Shaping a minibinder against an XRE family regulator

The surface covered by the binder was a patchwork of helices and loops, rich in serines and edged with arginines and lysines. It belonged to an XRE family transcriptional regulator from Hydrogenophaga, possibly one domain of that protein.

Target sequence: MGSSRGNTFWVSASATPSADPFDLLVANIQALRAKGGWSTRALAQQAHVSRSSVVDLEAGHAKLSLRIVDKLARALDVKTGSLLGKRPLARDEADGLIEEVLAQNLIAARKRLMLTQDALSQQSGVSRALIADIERQARNPSLQTLAKLAASLELSLEALLSK

Starting binder, 67 residues: SLEELRREYRLFVRSLEHLEAARAALARAGGAERRAARREVSFHREDADFVGDELYHLIEFIREQLQ

All structures and outcomes here were computed rather than measured, with changes in binding judged from each variant's predicted interface.

The binder's first helix formed salt bridges from E4, E8 and R14 to target K71, R67 and D133, respectively. Along its second helix, F43, F50 and F61 packed against the target, D47 paired with target R139, and E54 hydrogen bonded to target S65 and N140. This design was the first lead, and each round mutated the best binder so far.

The first round changed E to Q at position 8 and D to A at position 47, and scored far below the starting design. Each acid had paired with a target arginine, R67 and R139 respectively. Removing both charges may have cost too much, although the variant had no reliable placement to inspect.

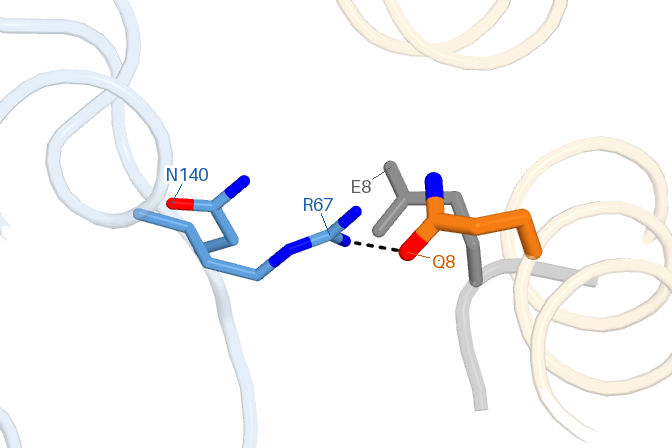
E to Q at binder position 8, near target R67 and N140, with the old side chain gray, the new one orange and target residues blue. Only one of the repeated predictions is pictured each time, with dashes for its possible hydrogen bonds; the text follows the consensus of the predictions, so the two can differ.

E to D at position 8, with L to E at position 58, also scored far below the current lead. Aspartate kept the charge that had engaged target R67 but shortened its reach, while L58 had made no lasting contact. The predicted pose was too uncertain to show which mattered.

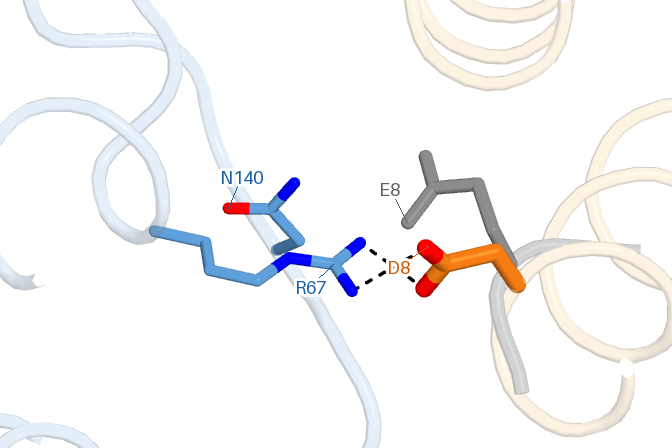
E to D at binder position 8, near target R67 and N140.

Next came D to H at position 53 and L to Q at position 58, which scored above the current lead and were both kept. H53 made no stable contact, and Q58 only grazed target R67 and K71. The gain may have been indirect, since binder H57 now hydrogen bonded to target S50 and S53, and binder R7 paired with target E99.

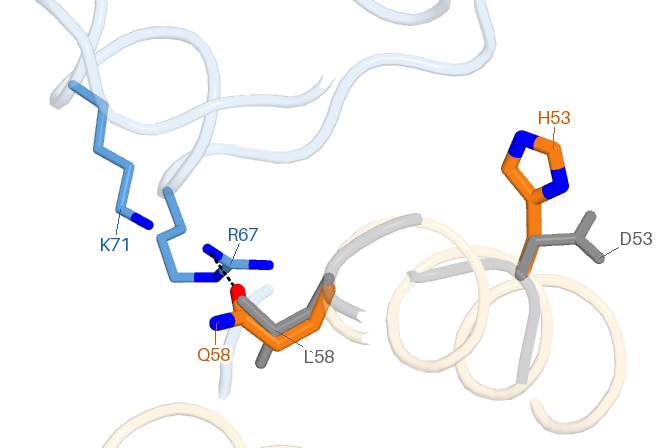
L to Q at binder position 58 and D to H at 53, with target R67 and K71.

R to N at position 14, F to Y at 43 and Q to D at 58 together scored far below the current lead, with no dependable pose. R14 had paired with target D133, and F43 had rested on target V126, S127 and L130. The lost charge, the added hydroxyl or the new acid at 58 could each have contributed.

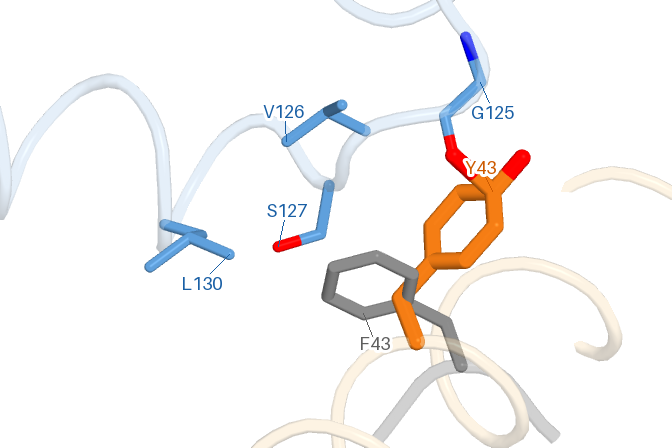
F to Y at binder position 43, beside target G125, V126, S127 and L130.

With L to T at position 11 and H to Q at position 57, the binder scored above the current lead and replaced it. T11 packed against target R139, which leucine had only brushed. Q57 kept the hydrogen bonds to target S50 and S53 and added S52, plausibly because a flexible amide suits clustered hydroxyls. Binder H53, Q58 and E64 gained packing, while R7 and E8 lost their salt bridges.

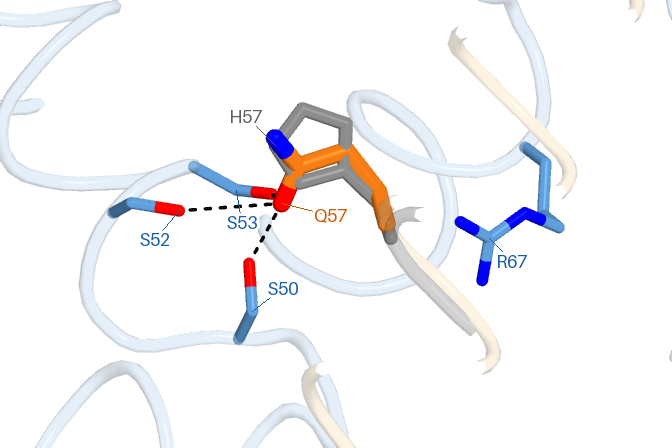
H to Q at binder position 57, with target S50, S52, S53 and R67.

Pairing E to Q at position 8 with E to H at position 54 gave a variant that scored far below the current lead. E8 had by now been making little contact, but E54 had bonded to target S65 and N140 and paired with R67. H54 merely rested against target I68, suggesting that the lost polar network was the larger cost.

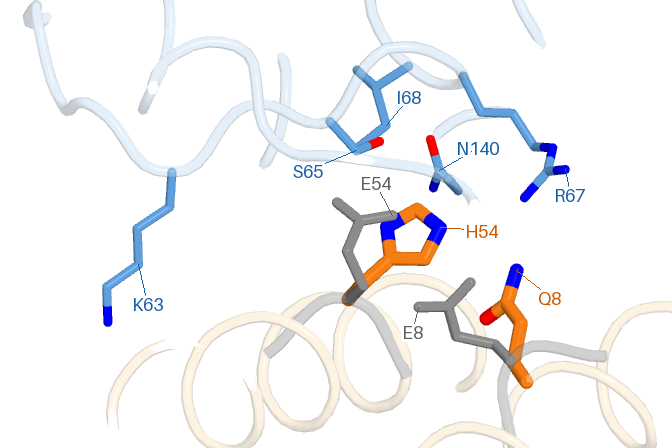
E to H at binder position 54 and E to Q at 8, with target K63, S65, R67, I68 and N140.

The following round made D to E at position 47, F to D at 61 and E to D at 64, and scored far below the current lead. E47 still paired with target R139. D61 gained a salt bridge to target R67 but covered less of the H48 to S50 loop, and D64 no longer reached the backbone of target R51. A new charge pair evidently did not offset the other changes.

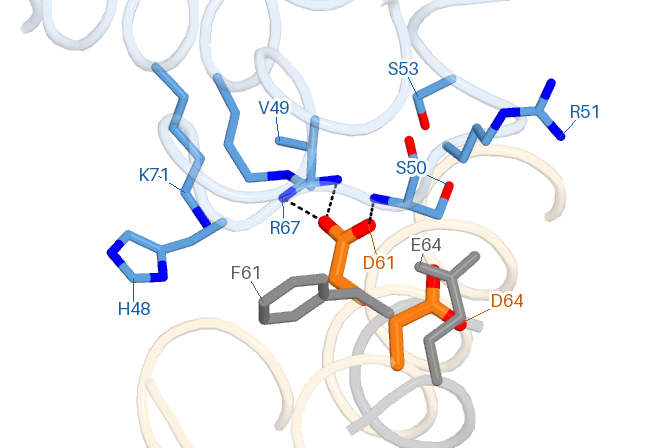
F to D at binder position 61 and E to D at 64, with target H48, V49, S50, R51, S53, R67 and K71.

E to D at position 54 and F to M at position 61, though chemically conservative, scored far below the current lead. D54 retained the polar bonds but stopped packing on target S65, and M61 touched the same loop as phenylalanine. Binder Q58 and E64 lost some packing, but the contacts explained little of so large a drop.

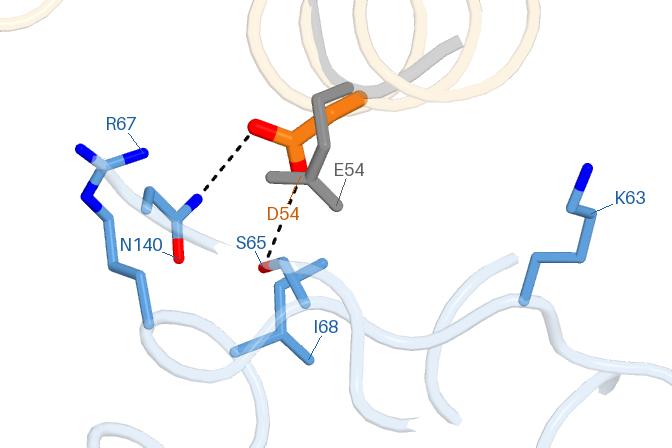
E to D at binder position 54, with target K63, S65, R67, I68 and N140.

A variant with F to W at position 43 and E to K at position 54 scored far below the current lead and could not be placed with confidence. Lysine put a positive charge where glutamate had paired with target R67, probably causing repulsion. Tryptophan may also have been too bulky for the patch around target V126.

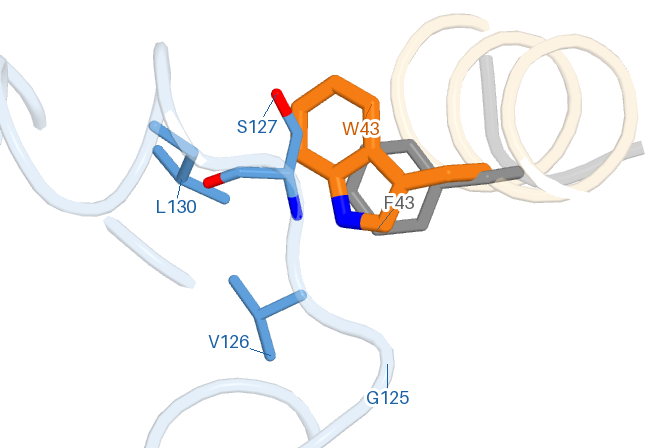
F to W at binder position 43, beside target G125, V126, S127 and L130.

F to M at position 43, F to D at 50 and E to L at 60 scored above the current lead, and all were carried forward. F50 had packed on target S65, P141 and S142, whereas D50 formed a salt bridge with K63 and a hydrogen bond with S142, an apparently better match for these polar neighbors. M43 lay along target G125 to S127, L60 made only glancing contact, and binder E46 gained a salt bridge to target K148. No single mutation could take the credit.

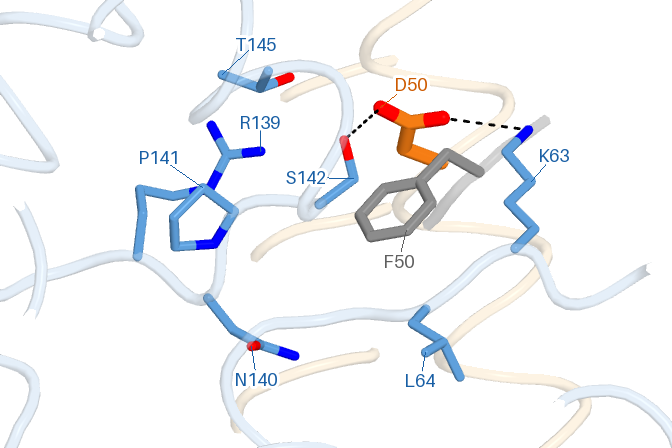
F to D at binder position 50, with target K63, L64, R139, N140, P141, S142 and T145.

Then D to N at position 50, E to M at 54 and E to I at 64 scored far below the current lead. N50 lost the bonds to target K63 and S142, M54 kept only packing on target S65, and I64 made no lasting contact. Losing these acids probably outweighed the bonds that binder E8 gained to target R67 and N140.

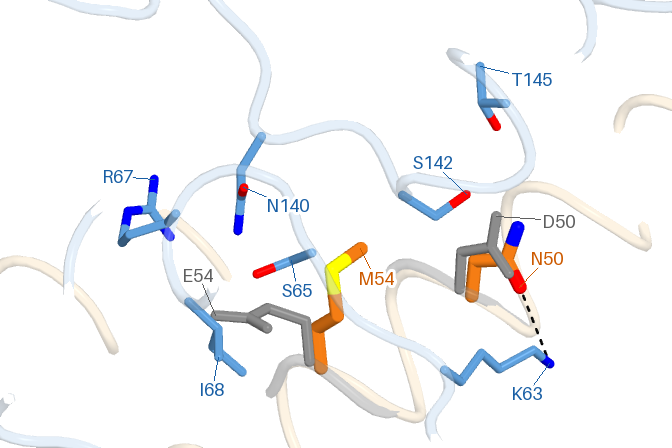
D to N at binder position 50 and E to M at 54, with target K63, S65, R67, I68, N140, S142 and T145.

The combination of V to E at position 51, Q to W at 58 and F to S at 61 scored far below the current lead. E51 added a salt bridge to target R139, and W58 packed on target R67 as glutamine had. Serine, however, scarcely reached the target loop that F61 had covered, a likely cost, and binder E4 lost its pairing with target K71.

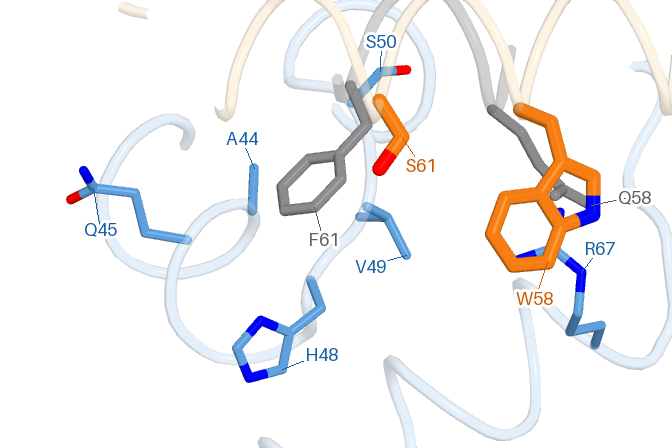
F to S at binder position 61 and Q to W at 58, with target A44, Q45, H48, V49, S50 and R67.

Mutating E to P at position 8, V to I at 51 and E to T at 54 produced a binder that scored far below the current lead, without a trustworthy pose. Proline may have disturbed the first helix, and threonine lacked the charge and reach with which E54 had engaged target R67.

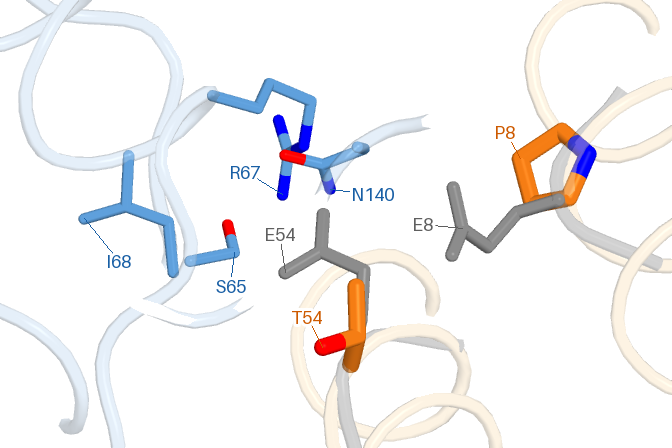
E to T at binder position 54 and E to P at 8, laid onto the earlier design's pose, with target S65, R67, I68 and N140.

E to Q at position 4 plus M to E at position 43 scored far below the current lead. Q4 gave up the salt bridges to target R67 and K71, while E43 lost methionine's contact with target V126. Either the missing charge or an acid on that nonpolar spot could have been responsible.

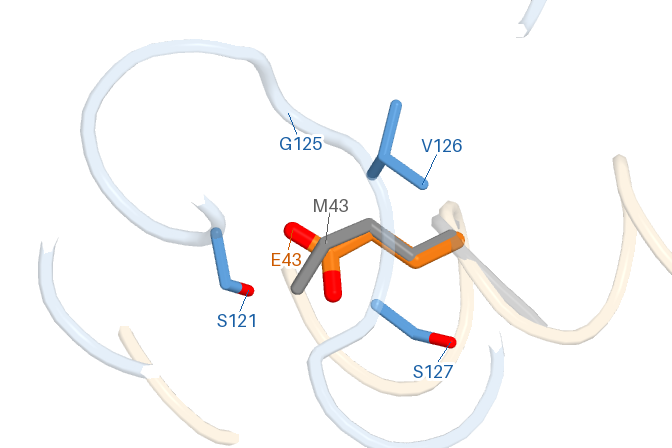
M to E at binder position 43, with target S121, G125, V126 and S127.

When E to M at position 46, L to F at 60 and Q to A at 65 were combined, the result scored far below the current lead. F60 packed against target S50, but the salt bridge from 46 to target K148 and the hydrogen bond from 65 to target Q45 disappeared. Extra packing seemed a poor exchange for them.

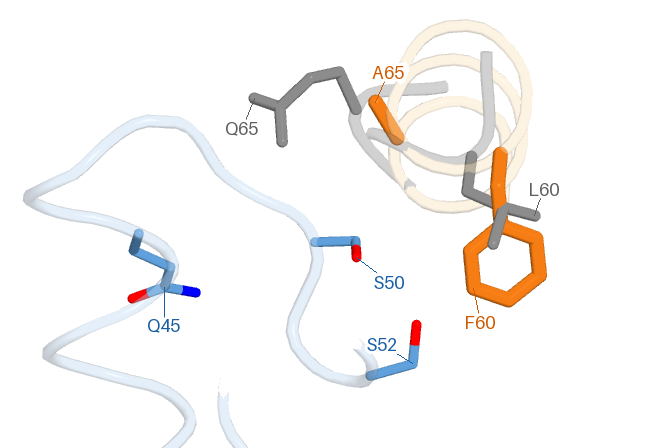
L to F at binder position 60 and Q to A at 65, with target Q45, S50 and S52.

E to I at position 8 and E to R at position 54 scored far below the current lead, leaving no credible pose. E8 had only brushed target N140, whereas arginine reversed the charge facing target R67, making repulsion a reasonable suspect.

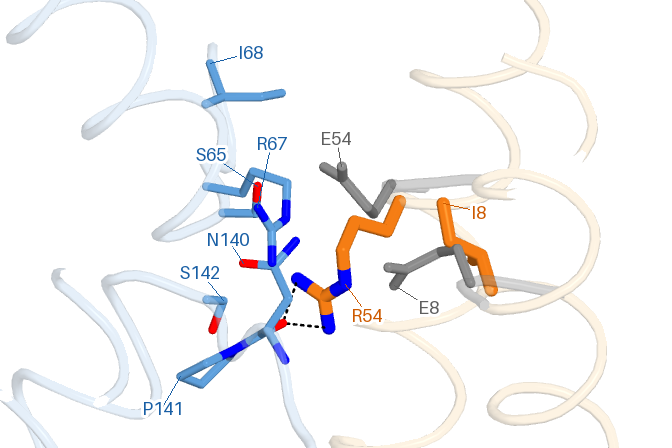
E to R at binder position 54 and E to I at 8, with target S65, R67, I68, N140, P141 and S142.

The best design overall carried T11, M43, D50, H53, Q57, Q58 and L60. It scored far above the start, and its interface was predicted with confidence.

Final binder: SLEELRREYRTFVRSLEHLEAARAALARAGGAERRAARREVSMHREDADDVGHELYQQILFIREQLQ

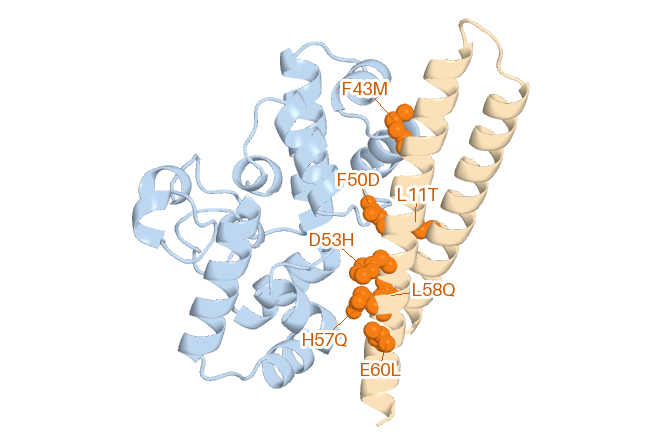
The whole final complex, with the target pale blue, the binder pale orange and side chains that differ from the start as orange spheres.

For this target, the predictions favored a binder whose second helix carried most of the interface, with acids facing basic residues: E46 toward target K148, D47 toward R139, D50 toward K63, and E54 toward R67, S65 and N140. From the first helix, E4 reached target R67 and K71. Glutamines suited position 57, against the target's serine cluster, and position 65, against target Q45, while E64 bonded to the backbone of target R51. Nonpolar side chains fitted two patches, with methionine at 43 over target V126 and phenylalanine at 61 over target H48 to S50.

The predictions argued against neutralizing those acids, placing a positive charge at 54, or putting a small polar residue at 61. Every variant that altered E54, F61 or E8 scored far below its lead, although E8's few late contacts did not explain why. Because mutations always came in groups, these preferences remained inferences about individual positions.